The target is the probable endolytic peptidoglycan transglycosylase RlpA from a Marinimicrobia bacterium.

Target sequence: MVYKGISSYYGPKFHGKLTANGEIFDMYGVTAAHKEFPFNTVTRVTNENNGKSLIIRINDRGPYVGDRILDCSFGAAKKLGFVSEGTAPVKIEILEWGDGEYMHHD

Starting nanobody, numbered sequentially along the chain: EVQLVESGGGLVQPGGSLRLSCTASGMISSRYLMGWYRQAPGNQRELAATINFNNYTLYADSVKGRFTISRDKNTVYLQMNSLKPEDTAVYYCHLQERISDYYPVDYWGQGTQVTVSS

Predicted starting complex, target first:
């Protein structure tokens, strides 16, 4: 399964606070928010402007405003190379659908 | 209504230790986290340490290896060892709880001064 859309990122306002699945948001980690993917879904996200890819686990919900498909952690956006731009066109490949459980096990 | 009761803090020499505690009451959810944010004069409030309901923790890089957060039911403790002058700040107990299908709700303590100086 492959999805395409615009990703943004989030960070300081939410650092140290609960994600939607009950984890602690670490803005320097590698996670993302999606409106509907089951929690713990593992994706390969590619920044289509520069070709950089990163494996990102879904542990949060959103973004709900605008036309964005994904909201990466700051750390993920930094590794994908779009912090300066604020957003990027991304391709999302599902590697494994998540269990939908609160909290990440292990 | 949620209430946070903080204790600990004070003046200590560099290299010393302090232990903060915070007890929460009146919560209506079992999905929560508690911890401390700190704020030095002229700076923004920043996370020091937090622990969630499953005992997972997150520490600021500046305190890793020196601070230990732990939890006993609705009471959290911050053991602060090897204190440095840069740890001087007001430490605010923070509670966030998630009530089913709603945004998380944040609660803040009144703050406790920690001063590290010779």
């Amino acid at each position: 399964m492959v999805y395409k859309g615009i990703s943004s990122y989030y960070g300081p306002k939410f650092h140290g606070k609960l994600t939607a699945n009950g984890e602690i948001f670490d803005m320097y980690g590698v996670t993302a928010a999606h409106k509907e993917f089951p929690f713990n879904t593992v994706t390969r996200v590619t920044n289509e402007n520069n070709g950089k890819s990163l494996i990102i686990r879904i542990n949060d919900r959103g973004p709900y405003v605008g036309d964005r498909i994904l909201d990466c952690s700051f750390g993920a956006a930094k590794k994908l190379g779009f912090v300066s731009e604020g957003t990027a066109p991304v391709k999302i490949e599902i590697l494994e659908w998540g269990d939908g459980e609160y909290m990440h096990h292990d | 209504e949620v209430q946070l009761v903080e204790s600990g803090g004070g003046l200590v020499q560099p290299g010393g230790s302090l232990r903060l505690s915070c007890t929460a009451s009146g919560m209506i959810s079992s999905r929560y986290l508690m911890g401390w944010y700190r704020q030095a004069p002229g700076n923004q409030r920043e996370l020091a340490a937090t622990i969630n309901f499953n005992n997972y923790t997150l520490y600021a890089d500046s305190v890793k290896g020196r601070f230990t957060i732990s939890r006993d039911k609705n009471t959290v403790y911050l053991q602060m060892n090897s204190l440095k002058p840069e740890d001087t700040a007001v430490y605010y107990c923070h509670l966030q709880e998630r009530i089913s299908d709603y945004y998380p709700v944040d609660y803040w303590g009144q703050g406790t001064q920690v001063t590290v100086s010779s």

All structures and binding effects described here are inferred by computation, and none has been measured.

Trial 1 introduces T50I and R98L into the starting nanobody, and predicted affinity is lower. In CDR2, T50 lies against the target's G16 and I24, whereas isoleucine keeps only I24. In CDR3, R98 rests on the target's L18 and A20, while the shorter leucine merely grazes that stretch and G22. Both positions become more hydrophobic without fitting more closely, and either could account for the decline. The starting design remains the running best.

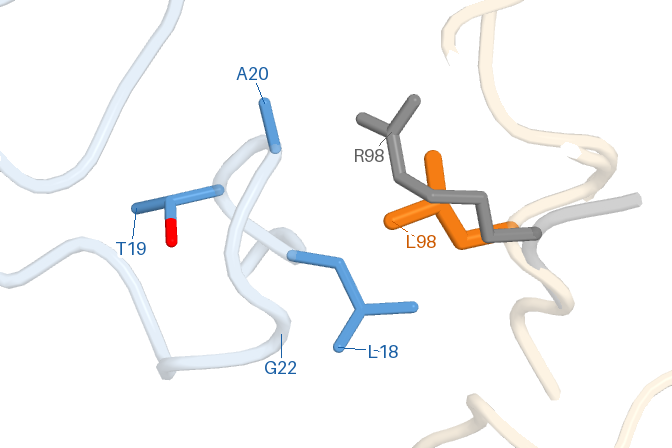
R98L beside target L18, T19, A20 and G22, with the old side chain in gray, the new one in orange and target residues in blue. Dashes in these pictures mark polar contacts in a single prediction; the text goes by what most predictions agree on, which may be fewer bonds.

Trial 2 pairs Y32K with L33F in CDR1, giving a far lower predicted affinity. The variant cannot be placed reliably on the target, so its contacts are unknown. Before mutation, Y32 only brushes the target's L18, but L33 sits against target K17, L18 and I24. A phenyl ring may be too bulky for that space, although the new charge at position 32 could also be responsible.

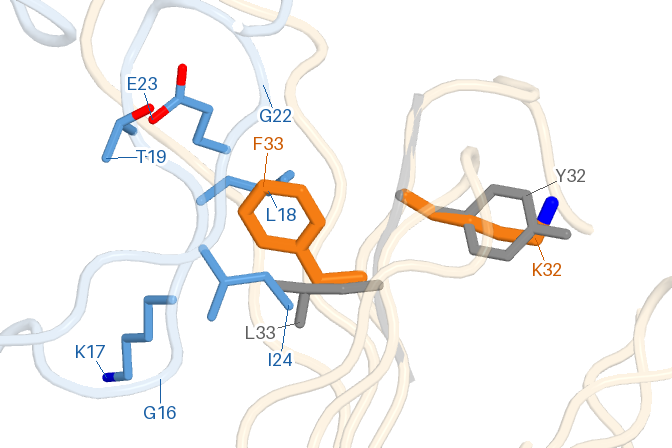
L33F and Y32K, laid onto the earlier design's pose, near target G16 through T19 and G22 through I24.

Trial 3 combines Y32E with T50I. Predicted affinity falls sharply, and again no dependable complex emerges. T50I still allowed a defined complex in trial 1, which casts suspicion on the glutamate or on the pairing. Since Y32 has so little contact with the target, its ring may matter more for supporting CDR1.

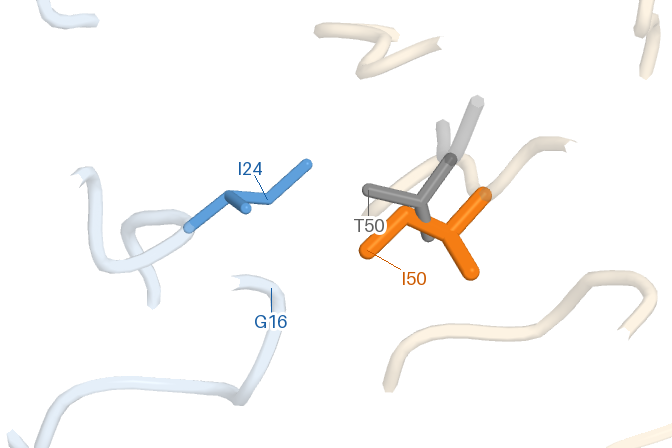
T50I with target G16 and I24.

Trial 4 makes Y56G in CDR2 and Y102D in CDR3, and predicted affinity is higher. Y56 leans on the target's M103; glycine gives up this contact and only skims target I24. Binder position 102 has no persistent target contact as either tyrosine or aspartate. The contacts therefore do not explain the gain, which might come from less crowding, a freer CDR2 backbone or the added negative charge. Both mutations are carried forward in the new running best.

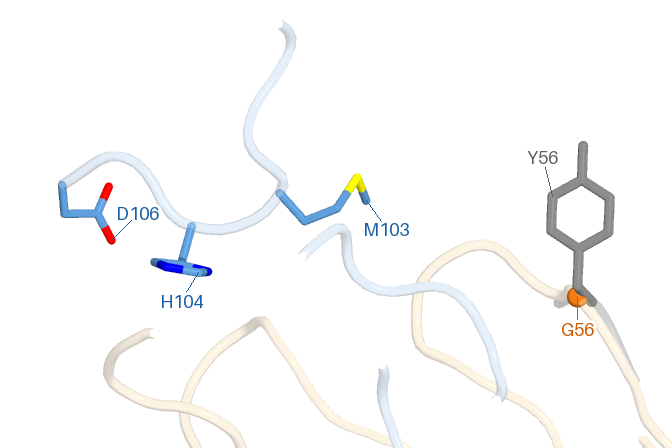
Y56G with target M103, H104 and D106.

With N52L and L58F in trial 5, predicted affinity is much lower. In the running best, these CDR2 residues both touch the target's I24. N52 also hydrogen-bonds to the backbone of target G22, and L58 reaches target D26. The variant has no credible binding orientation. A leucine side chain cannot make the hydrogen bond and phenylalanine needs more room, so either mutation could upset the fit.

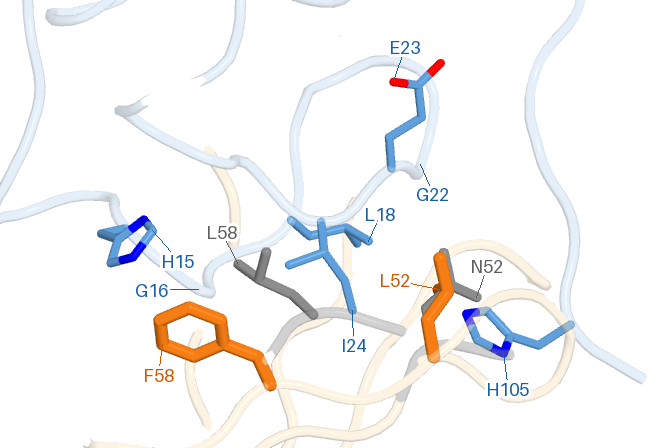
N52L and L58F among target H15, G16, L18, G22, E23, I24 and H105.

Trial 6 tests G56A and S100P, leaving predicted affinity essentially unchanged. Alanine skims the target's I24 just as glycine does, and CDR3 position 100 makes no lasting target contact with either residue. A methyl group at 56 and a stiffer backbone at 100 thus appear tolerable together. Neither is retained.

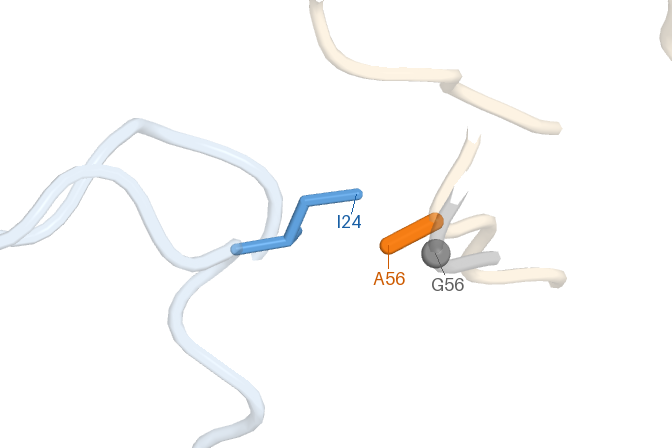
G56A next to target I24.

Trial 7 brings together Y32F in CDR1 and F53S in CDR2, and the result is a higher predicted affinity. F32 keeps the aromatic ring and its light touch on the target's L18. F53 lies against target G22 and M103, whereas serine only grazes M103. Elsewhere, binder R31 gains contact with target G22, and binder L58 with target H15. In the framework, Y37 loses its hydrogen bond to the target's H15 backbone, and L47 leaves target H15 and G16. Removing the ring at 53 may let the nanobody settle differently, though the two mutations cannot be credited separately. This variant becomes the running best.

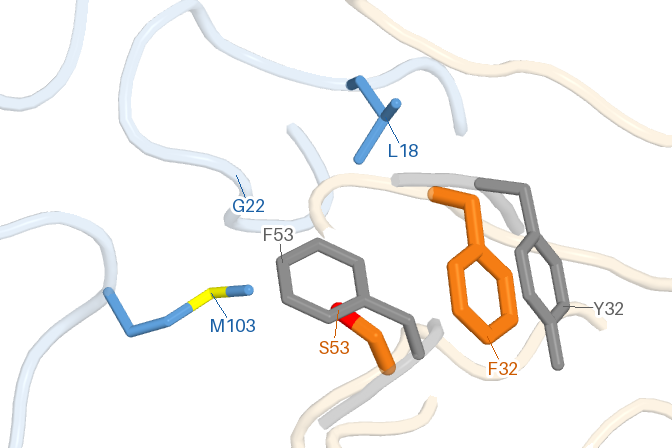
F53S and Y32F with target L18, G22 and M103.

Trial 8 applies L33N and G56N, for which predicted affinity is far lower. L33 contacts the target's K17 and L18; asparagine keeps L18, loses K17 and hydrogen-bonds to the backbone of target G16. N56 remains marginal to target I24. The framework contacts of binder Y37 and L47 return, but the added contacts do not compensate. A polar amide is probably a poor substitute for leucine against these largely nonpolar side chains, although G56N may contribute.

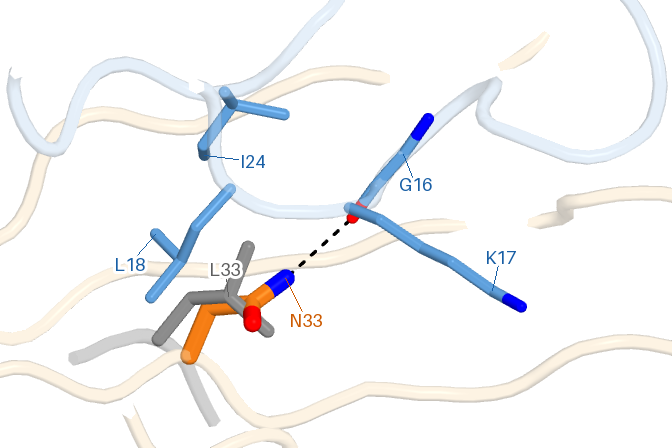
L33N with target G16, K17, L18 and I24.

In trial 9, L33P and N54M lower predicted affinity steeply. The mutations replace the CDR1 leucine that meets target K17 and L18 and the CDR2 asparagine that meets target M103, and no reliable complex is obtained. Proline has less reach than leucine and restricts the backbone, making it a plausible cause. The effect of methionine remains unresolved.

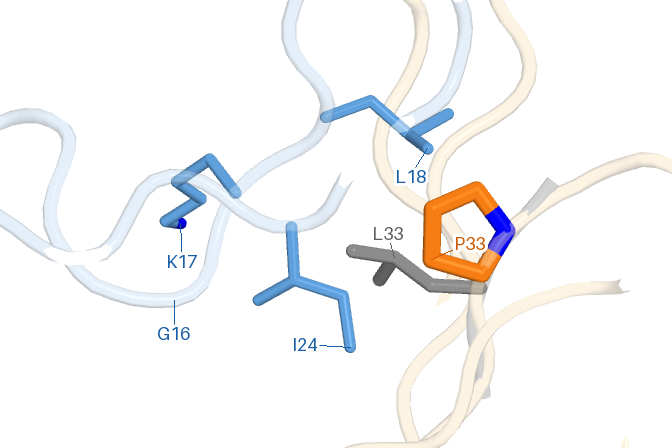
L33P, laid onto the earlier design's pose, with target G16, K17, L18 and I24.

Trial 10 changes CDR3 with R98N and D101L, and predicted affinity is lower. In the running best, R98 lies along target L18, T19 and A20 and hydrogen-bonds to the backbone of L18 and T19. D101 touches target A20 and forms a salt bridge with target R61. Asparagine retains only glancing contact with L18 and T19, while the uncharged leucine moves to the target's Y102. Binder R31 also loses its hydrogen bond to the target's A20 backbone. The loss of this polar network probably outweighs the restored bond between binder Y37 and target H15.

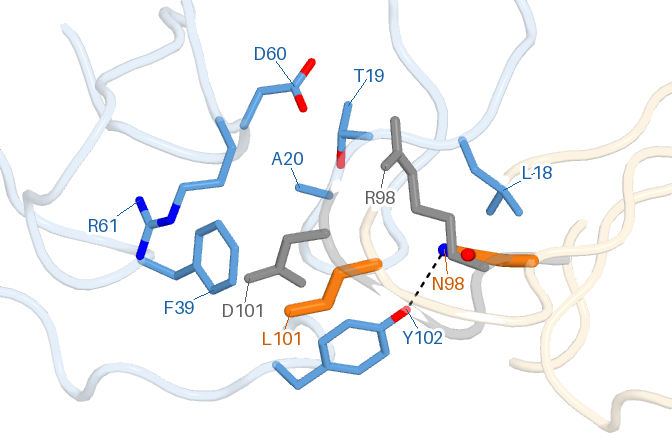
R98N and D101L among target L18, T19, A20, F39, D60, R61 and Y102.

F32M and D101I, in trial 11, yield a lower predicted affinity. M32 lightly touches the target's L18 and Y102. I101 keeps target A20 and finds target F39, but gives up the salt bridge to R61. The binder's Y37 and L47 regain their contacts, while its R31 loses target A20 and G22 and its L58 loses target H15. This largely reverses the shift seen in trial 7 and suggests that a new hydrophobic contact does not make up for the lost polar ones.

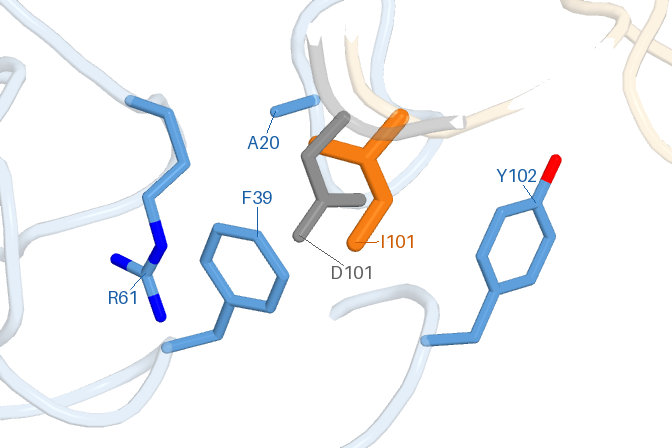
D101I with target A20, F39, R61 and Y102.

Trial 12 introduces F32G and H94Y, and predicted affinity drops far below that of the running best. The variant's placement is uncertain. F32 only brushes target L18, and H94 in CDR3 has no stable target contact, so lost contacts explain little. Removing the ring at 32 or enlarging the one at 94 may instead disturb the nanobody's own loops.

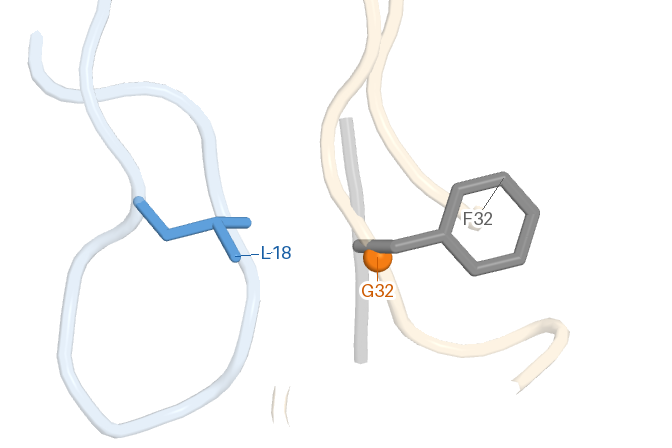
F32G, laid onto the earlier design's pose, near target L18.

For R98L with D101W in trial 13, predicted affinity is lower. L98 skims target L18, T19 and A20 without the arginine's hydrogen bonds. W101 rests against target H104 in place of A20 and R61. Binder R31 loses its close fit to target G22 and Y102, and binder N54 leaves target M103, although the Y37 hydrogen bond returns. As in trial 10, uncharged residues at both CDR3 positions appear unable to replace the original interactions.

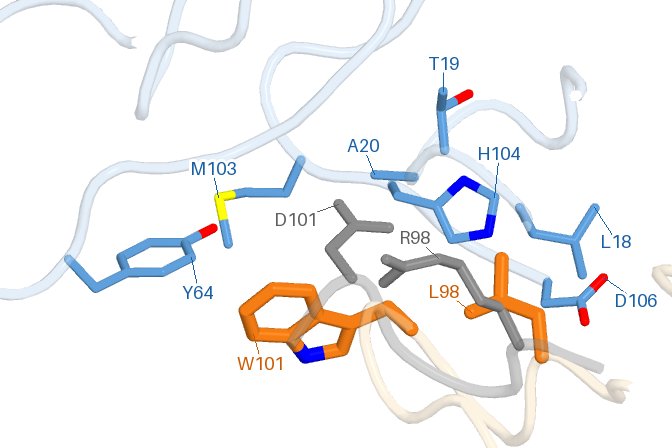
R98L and D101W among target L18, T19, A20, Y64, M103, H104 and D106.

Trial 14 makes the conservative mutations L33I in CDR1 and T57S in CDR2. Predicted affinity is lower. I33 keeps the target's K17 and L18 and adds I24, while position 57 grazes I24 before and after. These contacts offer no explanation. The decline is milder than in the earlier trials that alter L33, suggesting that an aliphatic side chain of this size is suitable but that its branching may matter.

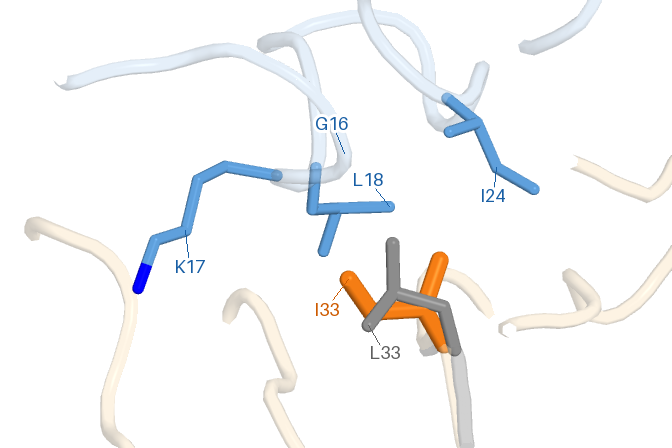
L33I with target G16, K17, L18 and I24.

Trial 15 pairs H94T with R98M, and predicted affinity comes out lower. Position 94 still makes no persistent target contact. Methionine is long enough to lie against target L18 and A20, but it loses T19 and the backbone hydrogen bonds. New contacts of binder D101 with target F39, and binder D102 with target Y64, do not offset the change. Together with the leucine and asparagine variants, this suggests that position 98 needs both reach and hydrogen-bond donors.

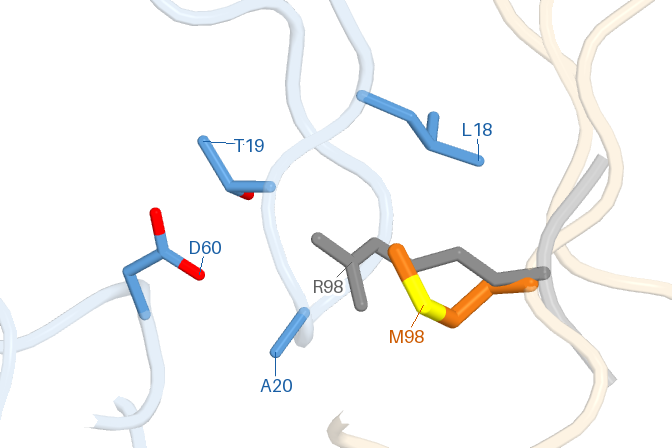
R98M with target L18, T19, A20 and D60.

Under F32K and N52P in trial 16, predicted affinity is much lower, and the model finds no trustworthy arrangement of the chains. Lysine replaces the ring near target L18, as it did in trial 2. Proline cannot reproduce the hydrogen bond from N52 to the target's G22 backbone and may also distort CDR2 beside target I24. Either could be sufficient.

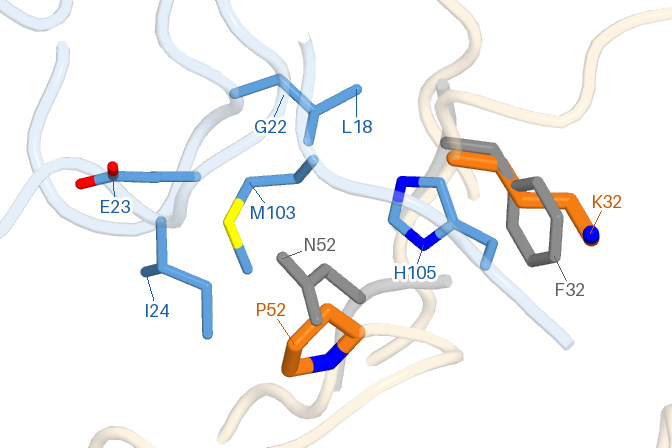
N52P and F32K with target L18, G22, E23, I24, M103 and H105.

Trial 17 combines F32I and L33Y, with a large fall in predicted affinity. No well-defined complex results. The pair removes the ring from position 32 and places one at 33, where leucine fits against target K17 and L18. Crowding at 33 would agree with trial 2, but both trials also change position 32, so the cause remains uncertain.

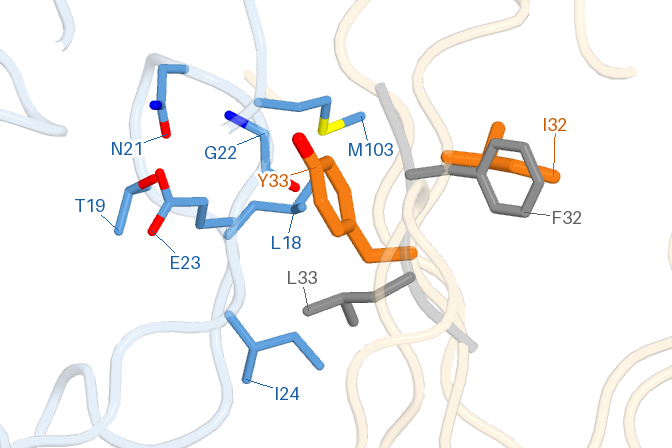
L33Y and F32I, laid onto the earlier design's pose, near target L18, T19, N21 through I24 and M103.

Trial 18 tests G56Y in CDR2 with E97S in CDR3, and predicted affinity is lower. The restored tyrosine hydrogen-bonds to the backbone of target H104, whereas glycine only skims target I24. Position 97 brushes target L18 in both forms, but the neighboring binder R98 fits less closely against target T19. The result agrees with trials 4 and 6 in favoring a small residue at 56, although the loss of the glutamate may also matter.

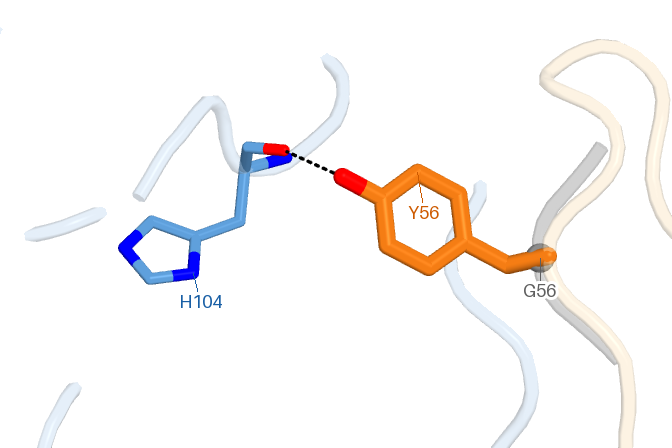
G56Y with target H104.

The best design overall is that of trial 7, carrying Y32F, F53S, Y56G and Y102D. Its predicted affinity is far higher than that of the starting nanobody, and its modelled interface is of moderate confidence.

Final sequence: EVQLVESGGGLVQPGGSLRLSCTASGMISSRFLMGWYRQAPGNQRELAATINSNNGTLYADSVKGRFTISRDKNTVYLQMNSLKPEDTAVYYCHLQERISDDYPVDYWGQGTQVTVSS

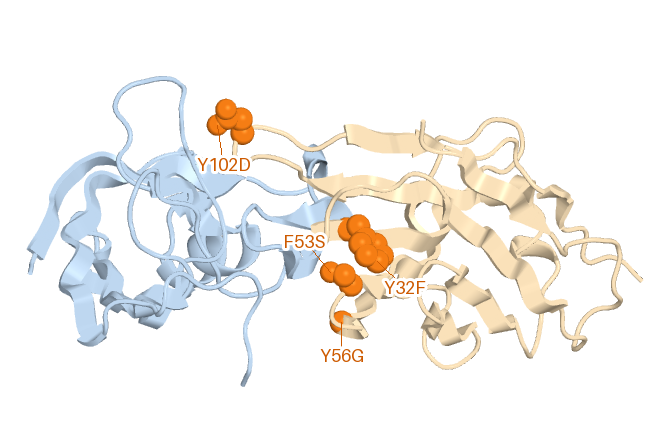
The whole final complex, with the target in pale blue, the binder in pale orange and the side chains that differ from the start as orange spheres.

The predictions favor a binder that covers the target's K17 to I24 segment, combining aliphatic contacts with hydrogen bonds to the backbone. Binder L33 lies against target K17 and L18, and binder T50, N52 and L58 gather around target I24. The target backbone is engaged by binder Q96 at L18, R98 at L18 and T19, R31 at A20 and N52 at G22. At the edges, binder D101 pairs with target R61, R31 also bonds to target Y102, and N54 touches target M103.

The favored side chains are therefore leucine at 33, asparagine at 52, arginine at 98 and aspartate at 101, with an aromatic ring at 32 and small residues at 53 and 56. R31 and Q96 are supported by their contacts alone, and because every trial changes two residues, the other preferences are also inferences. The predictions argue against rings, proline or a polar amide at 33, against removing the ring at 32, and against trading the hydrogen bonds and salt bridge of 52, 98 and 101 for hydrophobic bulk. Extra contacts with the target's H15 or H104 do not by themselves signal a higher predicted affinity.